User: The target is the fibronectin type-II domain of the human cation-independent mannose-6-phosphate receptor.

Target sequence: DGCTLTDEQLLYSFNLSSLSTSTFKVTRDSRTYSVGVCTFAVGPEQGGCKDGGVCLLSGTKGASFGRLQSMKLDYRHQDEAVVLSYVNGDRCPPETDDGVPCVFPFIFNGKSYEECIIESRAKLWCSTTADYDRDHEWGFCRHSNSYRTSSIIFKCDEDEDIGRPQVFSEVRGCDVTFEWKTKVVCPP

Starting minibinder: GPPEFTIEFARDFWAKVSKEAAGMSRADQKAKFRADFLAEFPPYEVLNEMTDDDWSDNFDYFERVFN

Here is the predicted structure of the unmutated complex.
Amino acid sequence: DGCTLTDEQLLYSFNLSSLSTSTFKVTRDSRTYSVGVCTFAVGPEQGGCKDGGVCLLSGTKGASFGRLQSMKLDYRHQDEAVVLSYVNGDRCPPETDDGVPCVFPFIFNGKSYEECIIESRAKLWCSTTADYDRDHEWGFCRHSNSYRTSSIIFKCDEDEDIGRPQVFSEVRGCDVTFEWKTKVVCPP
Amino acid sequence: GPPEFTIEFARDFWAKVSKEAAGMSRADQKAKFRADFLAEFPPYEVLNEMTDDDWSDNFDYFERVFN
């Protein structure tokens, strides 16, 4: 069973299968992620989230933060936590040459754009704010060679039933970590 | 002065390049795109600093947006 983890020091098997029957949505700062535990985060109709175990949703589009097929479960003894990770997601979002993240969508000349564009400049560029017309902050896009990843840190909490994930950290749209307090990972 | 880079110019440019590159391998199409683009905009310093990946991204953008 791909949704279980046996720890030889604890002599105990964690079974997360009860969490795999549905997906969980969590929002931070207007960004909504769909989280799958040992399952796809979205159905086939959701654009842009190929085989994702964690997916950032943007309307009908999505970005994979790691493929389900890459799933690994580990027990982190130092933190007493079960850690589920996904890797090999979509390419990390572009940044400007100065290392500043692009912001999508952004407004340029009254139109909304969700990617680096060529208009008025001979090289792809992006706004570094949501509204270029207001702020005029921008830079030329830099091709990323990194791929998005995600982790879910499950912590035992006897006072929870299933619980739910919450965003713990986000790194430049390239890595997202969730914390999930639940009794599902409490040993006897 | 040098041609203004507009959406209409970009569309016309792509139409010409894609027609002339028909039948070439994808690598050769990208090489032609780069050469023809530089021929149209030779004094733009930013173009001299573009990497192969930057040119590939520009090609993919034009192909998706203007096809």

Expert: All structures and outcomes here are model predictions, untested by experiment.

User: The first round is N58L in the binder's helix 4, where N58 hydrogen-bonds to the backbone of target A122. Does this variant lose affinity?

Expert: No, predicted affinity is preserved, and the starting design remains the parent, the one to beat. L58 lies against target I118 and L124, while binder D54 loses its salt bridge to target K123. New nonpolar packing may offset the lost polar bonds.

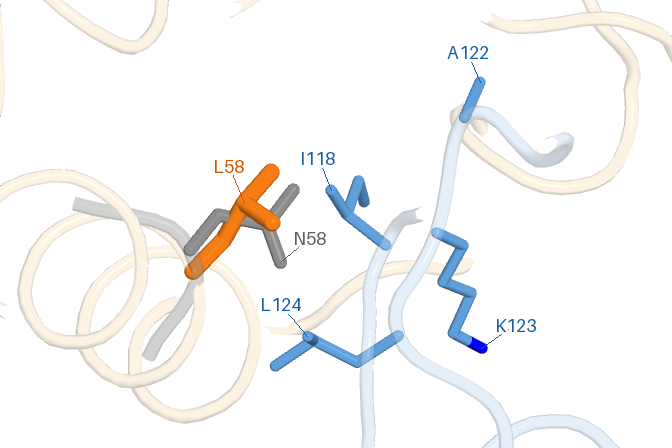
N58L near target I118, A122, K123 and L124, with the old side chain gray, the new orange and the target blue. Dashes in these pictures mark polar contacts in a single prediction; the text follows the consensus of the predictions, so the two can differ.

User: Next come F37Y, V46W and M50W. F37 in helix 2 touches target A122, V46 in helix 3 touches target K123 and F140, and loop residue M50 also meets K123. Do these swaps give better affinity than the parent's?

Expert: No, far poorer predicted affinity. No reliable binding pose emerges; perhaps three larger side chains overcrowd this patch.

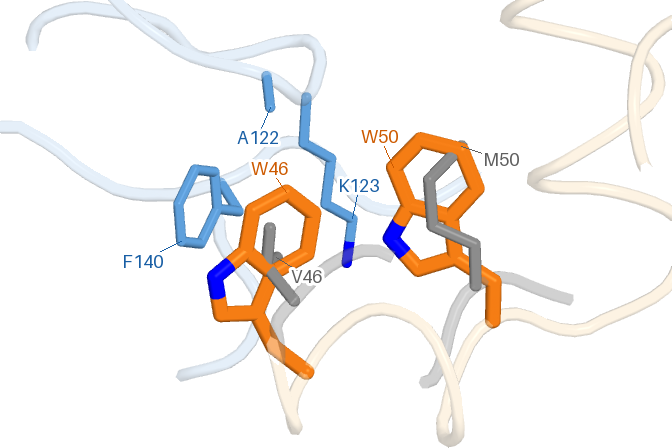
V46W and M50W with target A122, K123 and F140.

User: Now N58L, replacing the hydrogen-bond partner of target A122, joins loop swaps M24L and M50F. M24 has no steady contact, and M50 touches target K123. True or false: this variant would outperform the parent.

Expert: False, it is predicted to underperform, and its placement is uncertain. Since N58L alone is neutral, the methionine swaps or the combination may be responsible.

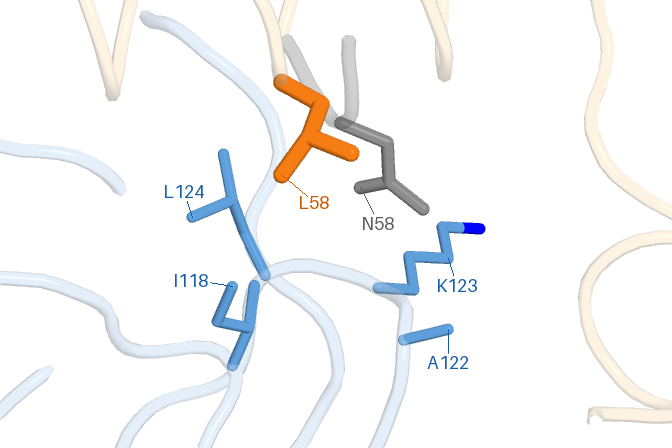
N58L with target I118, A122, K123 and L124.

User: In helix 4, F62 rests against target I118. Could F62Y cost the binder some grip?

Expert: No, the modelled grip tightens, and this becomes the parent. Y62 still meets I118, while binder I7 loses touch with target E119. The hydroxyl may suit a partly exposed site, but the contacts don't explain the gain.

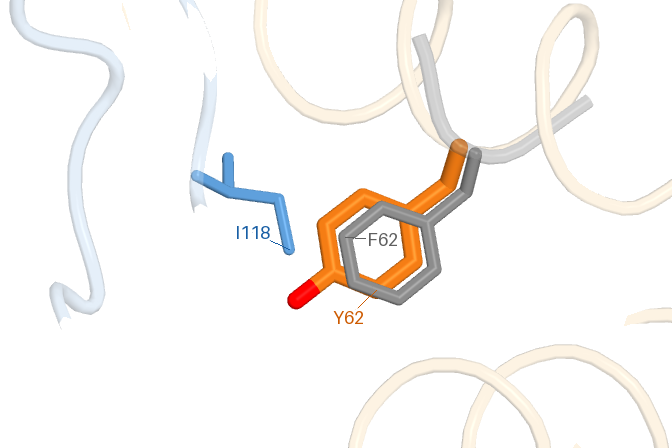
F62Y beside target I118.

User: D53, also in helix 4, leans on target H143. What happens to binding with D53E?

Expert: It is predicted to drop sharply. The charge is unchanged, so the extra length may matter, but there is no trustworthy pose to show how.

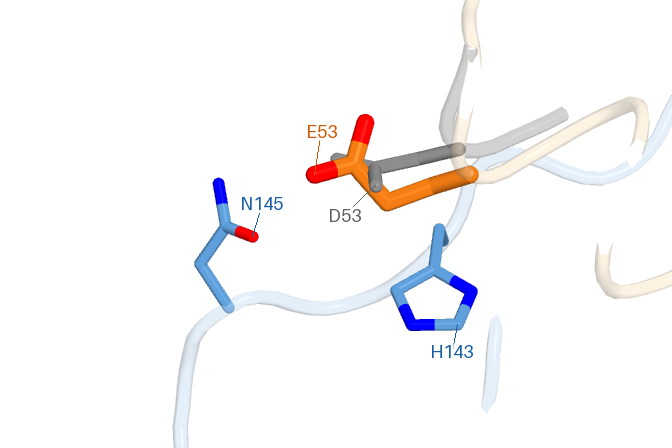
D53E with target H143 and N145.

User: This round combines P43R in a loop with S56D and N58L in helix 4. Of the old residues, only N58 has a steady contact, with the backbone of target A122. Does the variant lose affinity?

Expert: No, it gains predicted affinity, and all three swaps carry forward. L58 meets target L124, R43 and D56 make no lasting contact, and binder D54 lets go of target K123. Nonpolar packing or altered surface charge could help, but no swap earns the credit alone.

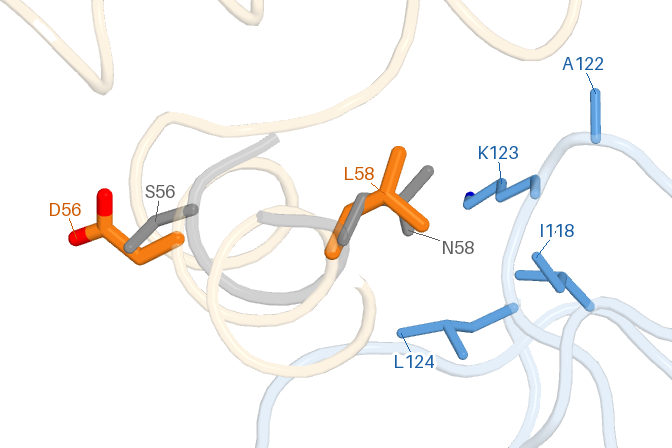
N58L and S56D with target I118, A122, K123 and L124.

User: Consider Y44F, L58M and Y61T. Loop residue Y44 touches target A122. In helix 4, L58 touches target L124, and Y61 spans target E115, I117, I118 and L124. Is affinity better than the parent's?

Expert: No, computed affinity is much poorer, with no convincing pose. Threonine probably cannot cover the largely nonpolar patch under Y61, though the other swaps may contribute.

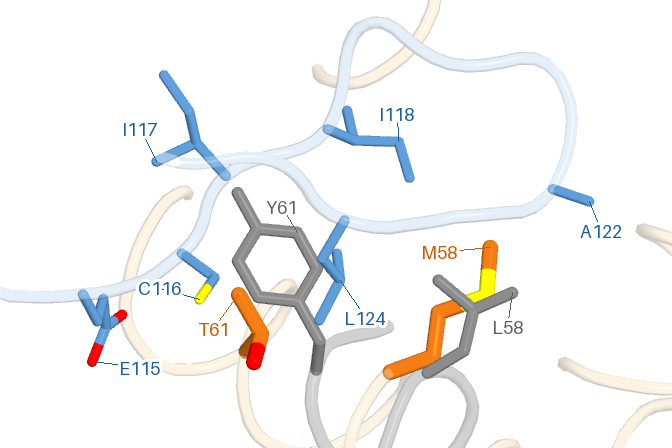
Y61T and L58M with target E115, I117, I118, A122 and L124.

User: I7 in helix 1 currently touches target I118. True or false: I7S would outperform the parent.

Expert: False, it is expected to underperform. S7 hydrogen-bonds to target E119, but binder F5 and V46 lose their respective contacts with target S120 and K123. A hydrogen bond that competes with water may not repay the lost packing.

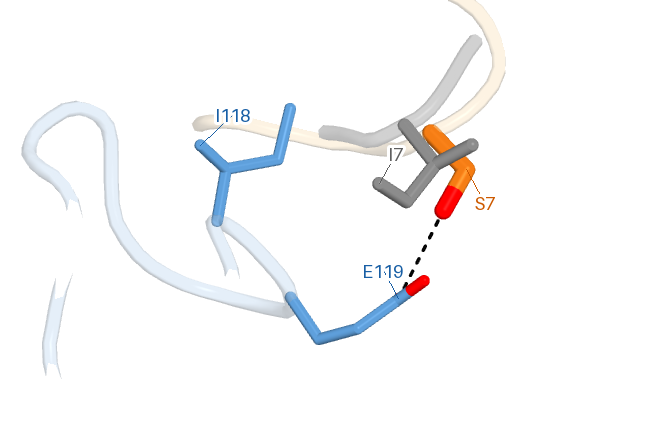
I7S with target I118 and E119.

User: Next are Y44F, E45P and D53E. Y44 touches target A122, E45 in helix 3 has no regular target partner, and D53 touches target H143. Could these cost some grip?

Expert: Yes, the predicted grip loosens. F44 and E53 keep those contacts and P45 adds none, while binder Y61 loses target E115. Proline may distort the local backbone, and D53E already fares poorly alone.

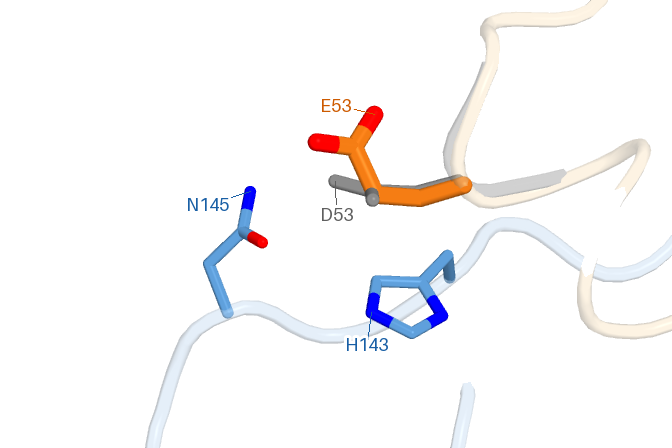
D53E beside target H143 and N145.

User: Now take V46E, D57S and L58I. V46 touches target K123 and F140, D57 in helix 4 hydrogen-bonds to target H143, and L58 touches target L124. What happens to binding?

Expert: It is predicted to fall steeply. Yet those contacts persist, and E46 adds a salt bridge to target R121 and hydrogen bonds to the target backbone at A122 and K123. Binder F5 loses target S120, and binder D53 trades target H143 for N145. The contacts don't explain so large a drop; partly burying a charge is one possible cost.

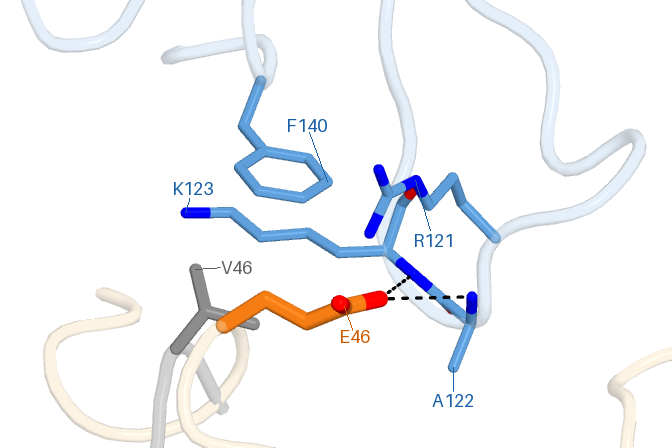
V46E with target R121, A122, K123 and F140.

User: A35 in helix 2 makes no consistent target contact. Does the A35K variant lose affinity?

Expert: No, modelled affinity is preserved, and the parent stays. K35 finds no target partner either, probably because it lies outside the interface.

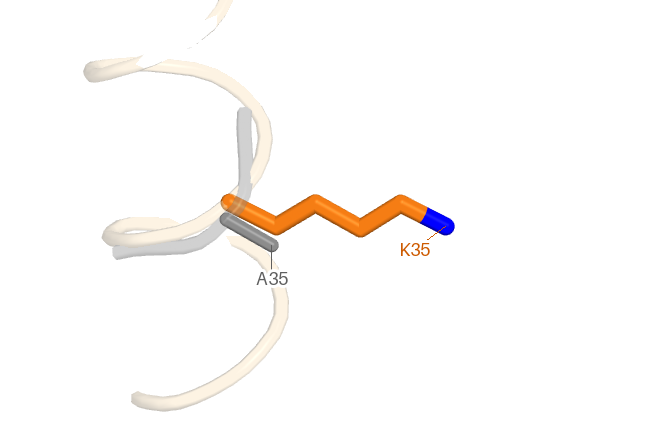
A35K, with no target residue close enough to draw.

User: This round has F5W, D53L and R64Y. Loop residue F5 touches target I118, S120, R121 and A122. In helix 4, D53 touches target H143, and R64 forms a salt bridge with target E115. Do these improve on the parent's affinity?

Expert: No, predicted affinity is far poorer, and the binder has no clear placement. Crowding at position 5 or removing either charge could contribute.

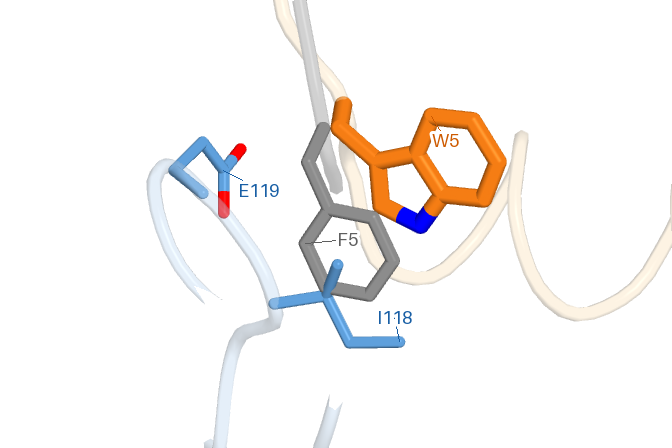
F5W with target I118 and E119, the old binder overlaid on the new pose.

User: Next are Y44F, M50Y and Y61W. Y44 meets target A122, M50 meets target K123, and Y61 covers target E115, I117, I118 and L124. True or false: this variant would outperform the parent.

Expert: False, it is predicted to underperform badly. No dependable pose results; the bigger side chains at 50 and 61 may not fit.

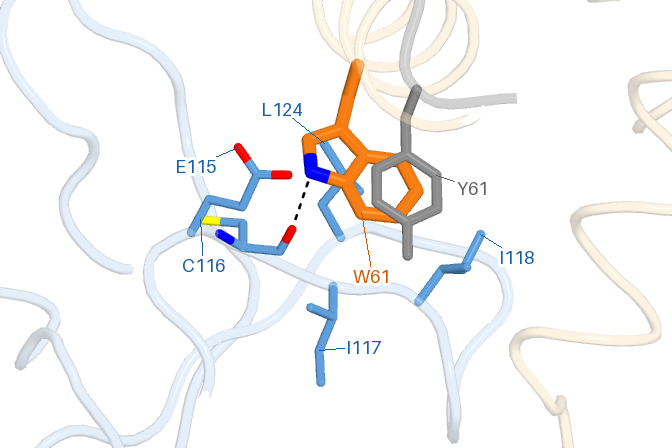
Y61W with target E115, C116, I117, I118 and L124.

User: Consider F5Q, D57Q and Y61N. F5 lies along the target loop around S120, D57 bonds to target H143, and Y61 covers the patch around target I117. Could these cost some grip?

Expert: Yes, the computed grip loosens greatly, leaving the pose unresolved. Replacing two aromatic rings with amides plausibly strips away nonpolar packing, and D57's charge goes too.

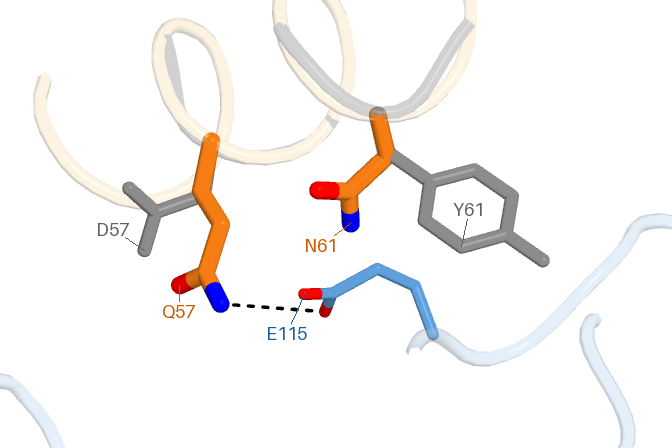
Y61N and D57Q with target E115, the old binder overlaid on the new pose.

User: Now come A10G, Y44F and D56S. A10 in helix 1 grazes target I118, Y44 touches target A122, and D56 has no stable contact. What happens to binding?

Expert: It is expected to go far down, with no credible pose. Glycine may destabilize helix 1, though its effect isn't isolated.

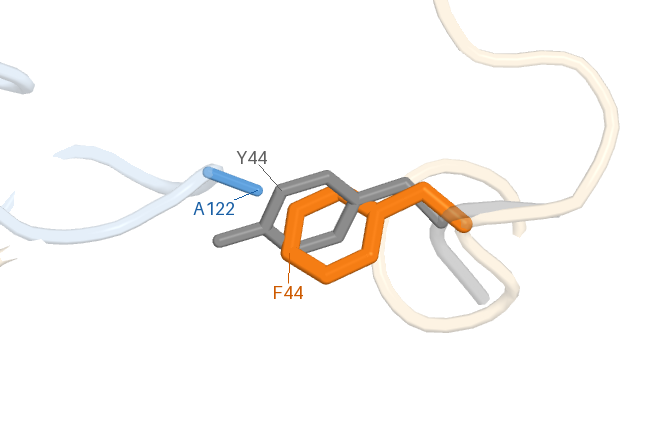
Y44F with target A122, the old binder overlaid on the new pose.

User: Take L47Q, D54H and Y61V. L47 in helix 3 brushes target K123, D54 in helix 4 hydrogen-bonds to the backbone of target H143, and Y61 covers the patch around target I117. Does this variant lose affinity?

Expert: Yes, much of the predicted affinity is lost, and the new contacts are uncertain. Valine may be too small to replace Y61's ring, but the other swaps could also hurt.

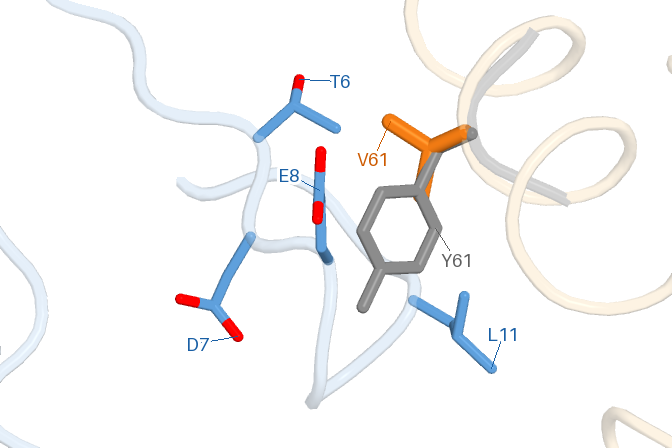
Y61V with target T6, D7, E8 and L11, the old binder overlaid on the new pose.

User: Next are F9E, F37M and Y44F. F9 in helix 1 has no steady contact, while F37 and Y44 both touch target A122. Do these give better affinity than the parent's?

Expert: Yes, better predicted affinity, making this the parent. F44 keeps A122, while E9 and M37 make no lasting contact. Binder F5 gains a backbone-to-backbone hydrogen bond with target S120, which binder E4 now touches, although some contacts vanish, including F5's with target R121. Together the swaps may let the binder's N-terminal loop settle better against the target.

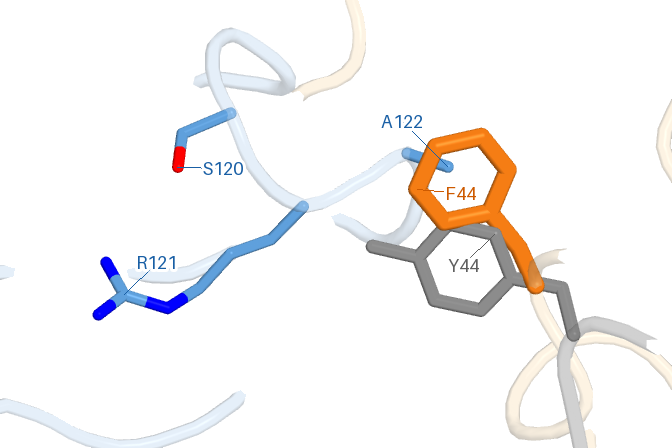
Y44F with target S120, R121 and A122, the old binder overlaid on the new pose.

User: Now take I7H, L47M and M50W, whose old residues touch target E119, A122 and K123, respectively. True or false: this variant would outperform the parent.

Expert: False, it is predicted to fall far short, without a reliable pose. Every variant with an aromatic at 50 fares poorly, suggesting limited room, though each carries other swaps.

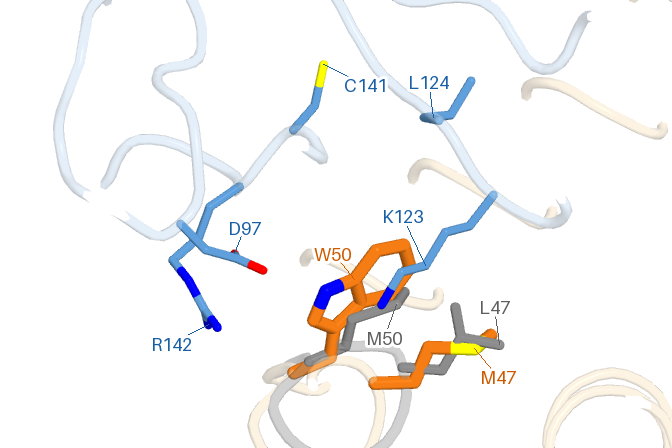
M50W and L47M with target D97, K123, L124, C141 and R142, the old binder overlaid on the new pose.

User: Which design is best overall, and what does this target want?

Expert: The best carries F9E, F37M, P43R, Y44F, S56D, N58L and F62Y. It is predicted to bind far better than the start, with moderate confidence in its interface.

Final sequence: GPPEFTIEEARDFWAKVSKEAAGMSRADQKAKFRADMLAEFPRFEVLNEMTDDDWDDLFDYYERVFN

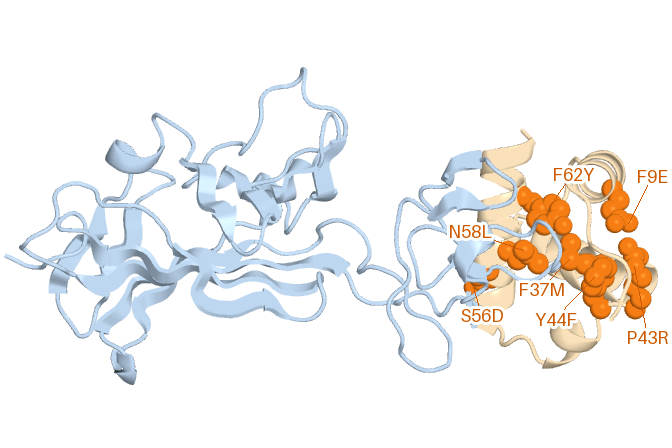
The final complex, with the target pale blue, the binder pale orange and changed side chains as orange spheres.

The predictions favor nonpolar coverage of target I117, I118 and L124, supplied by binder L58, Y61 and Y62, with F66 alongside. Only F62Y improves predicted binding as a lone swap. Along the target loop from I118 to K123, they favor binder F5, whose backbone bonds to target S120, F44 against target A122, and medium-sized nonpolar side chains at binder I7, V46, L47 and M50.

Charged binder residues complete the modelled interface: D53 and D57 hydrogen-bond to target N145 and H143, respectively, while D54 and R64 form salt bridges with target K123 and E115.

The predictions disfavor I7S and D53E, each seen alone. From combined swaps, and so less certainly, they also disfavor replacing F5 or Y61, placing an aromatic at 50, or adding bulk or charge at 46. Overall, they favor preserving snug packing over trading it for extra polar contacts.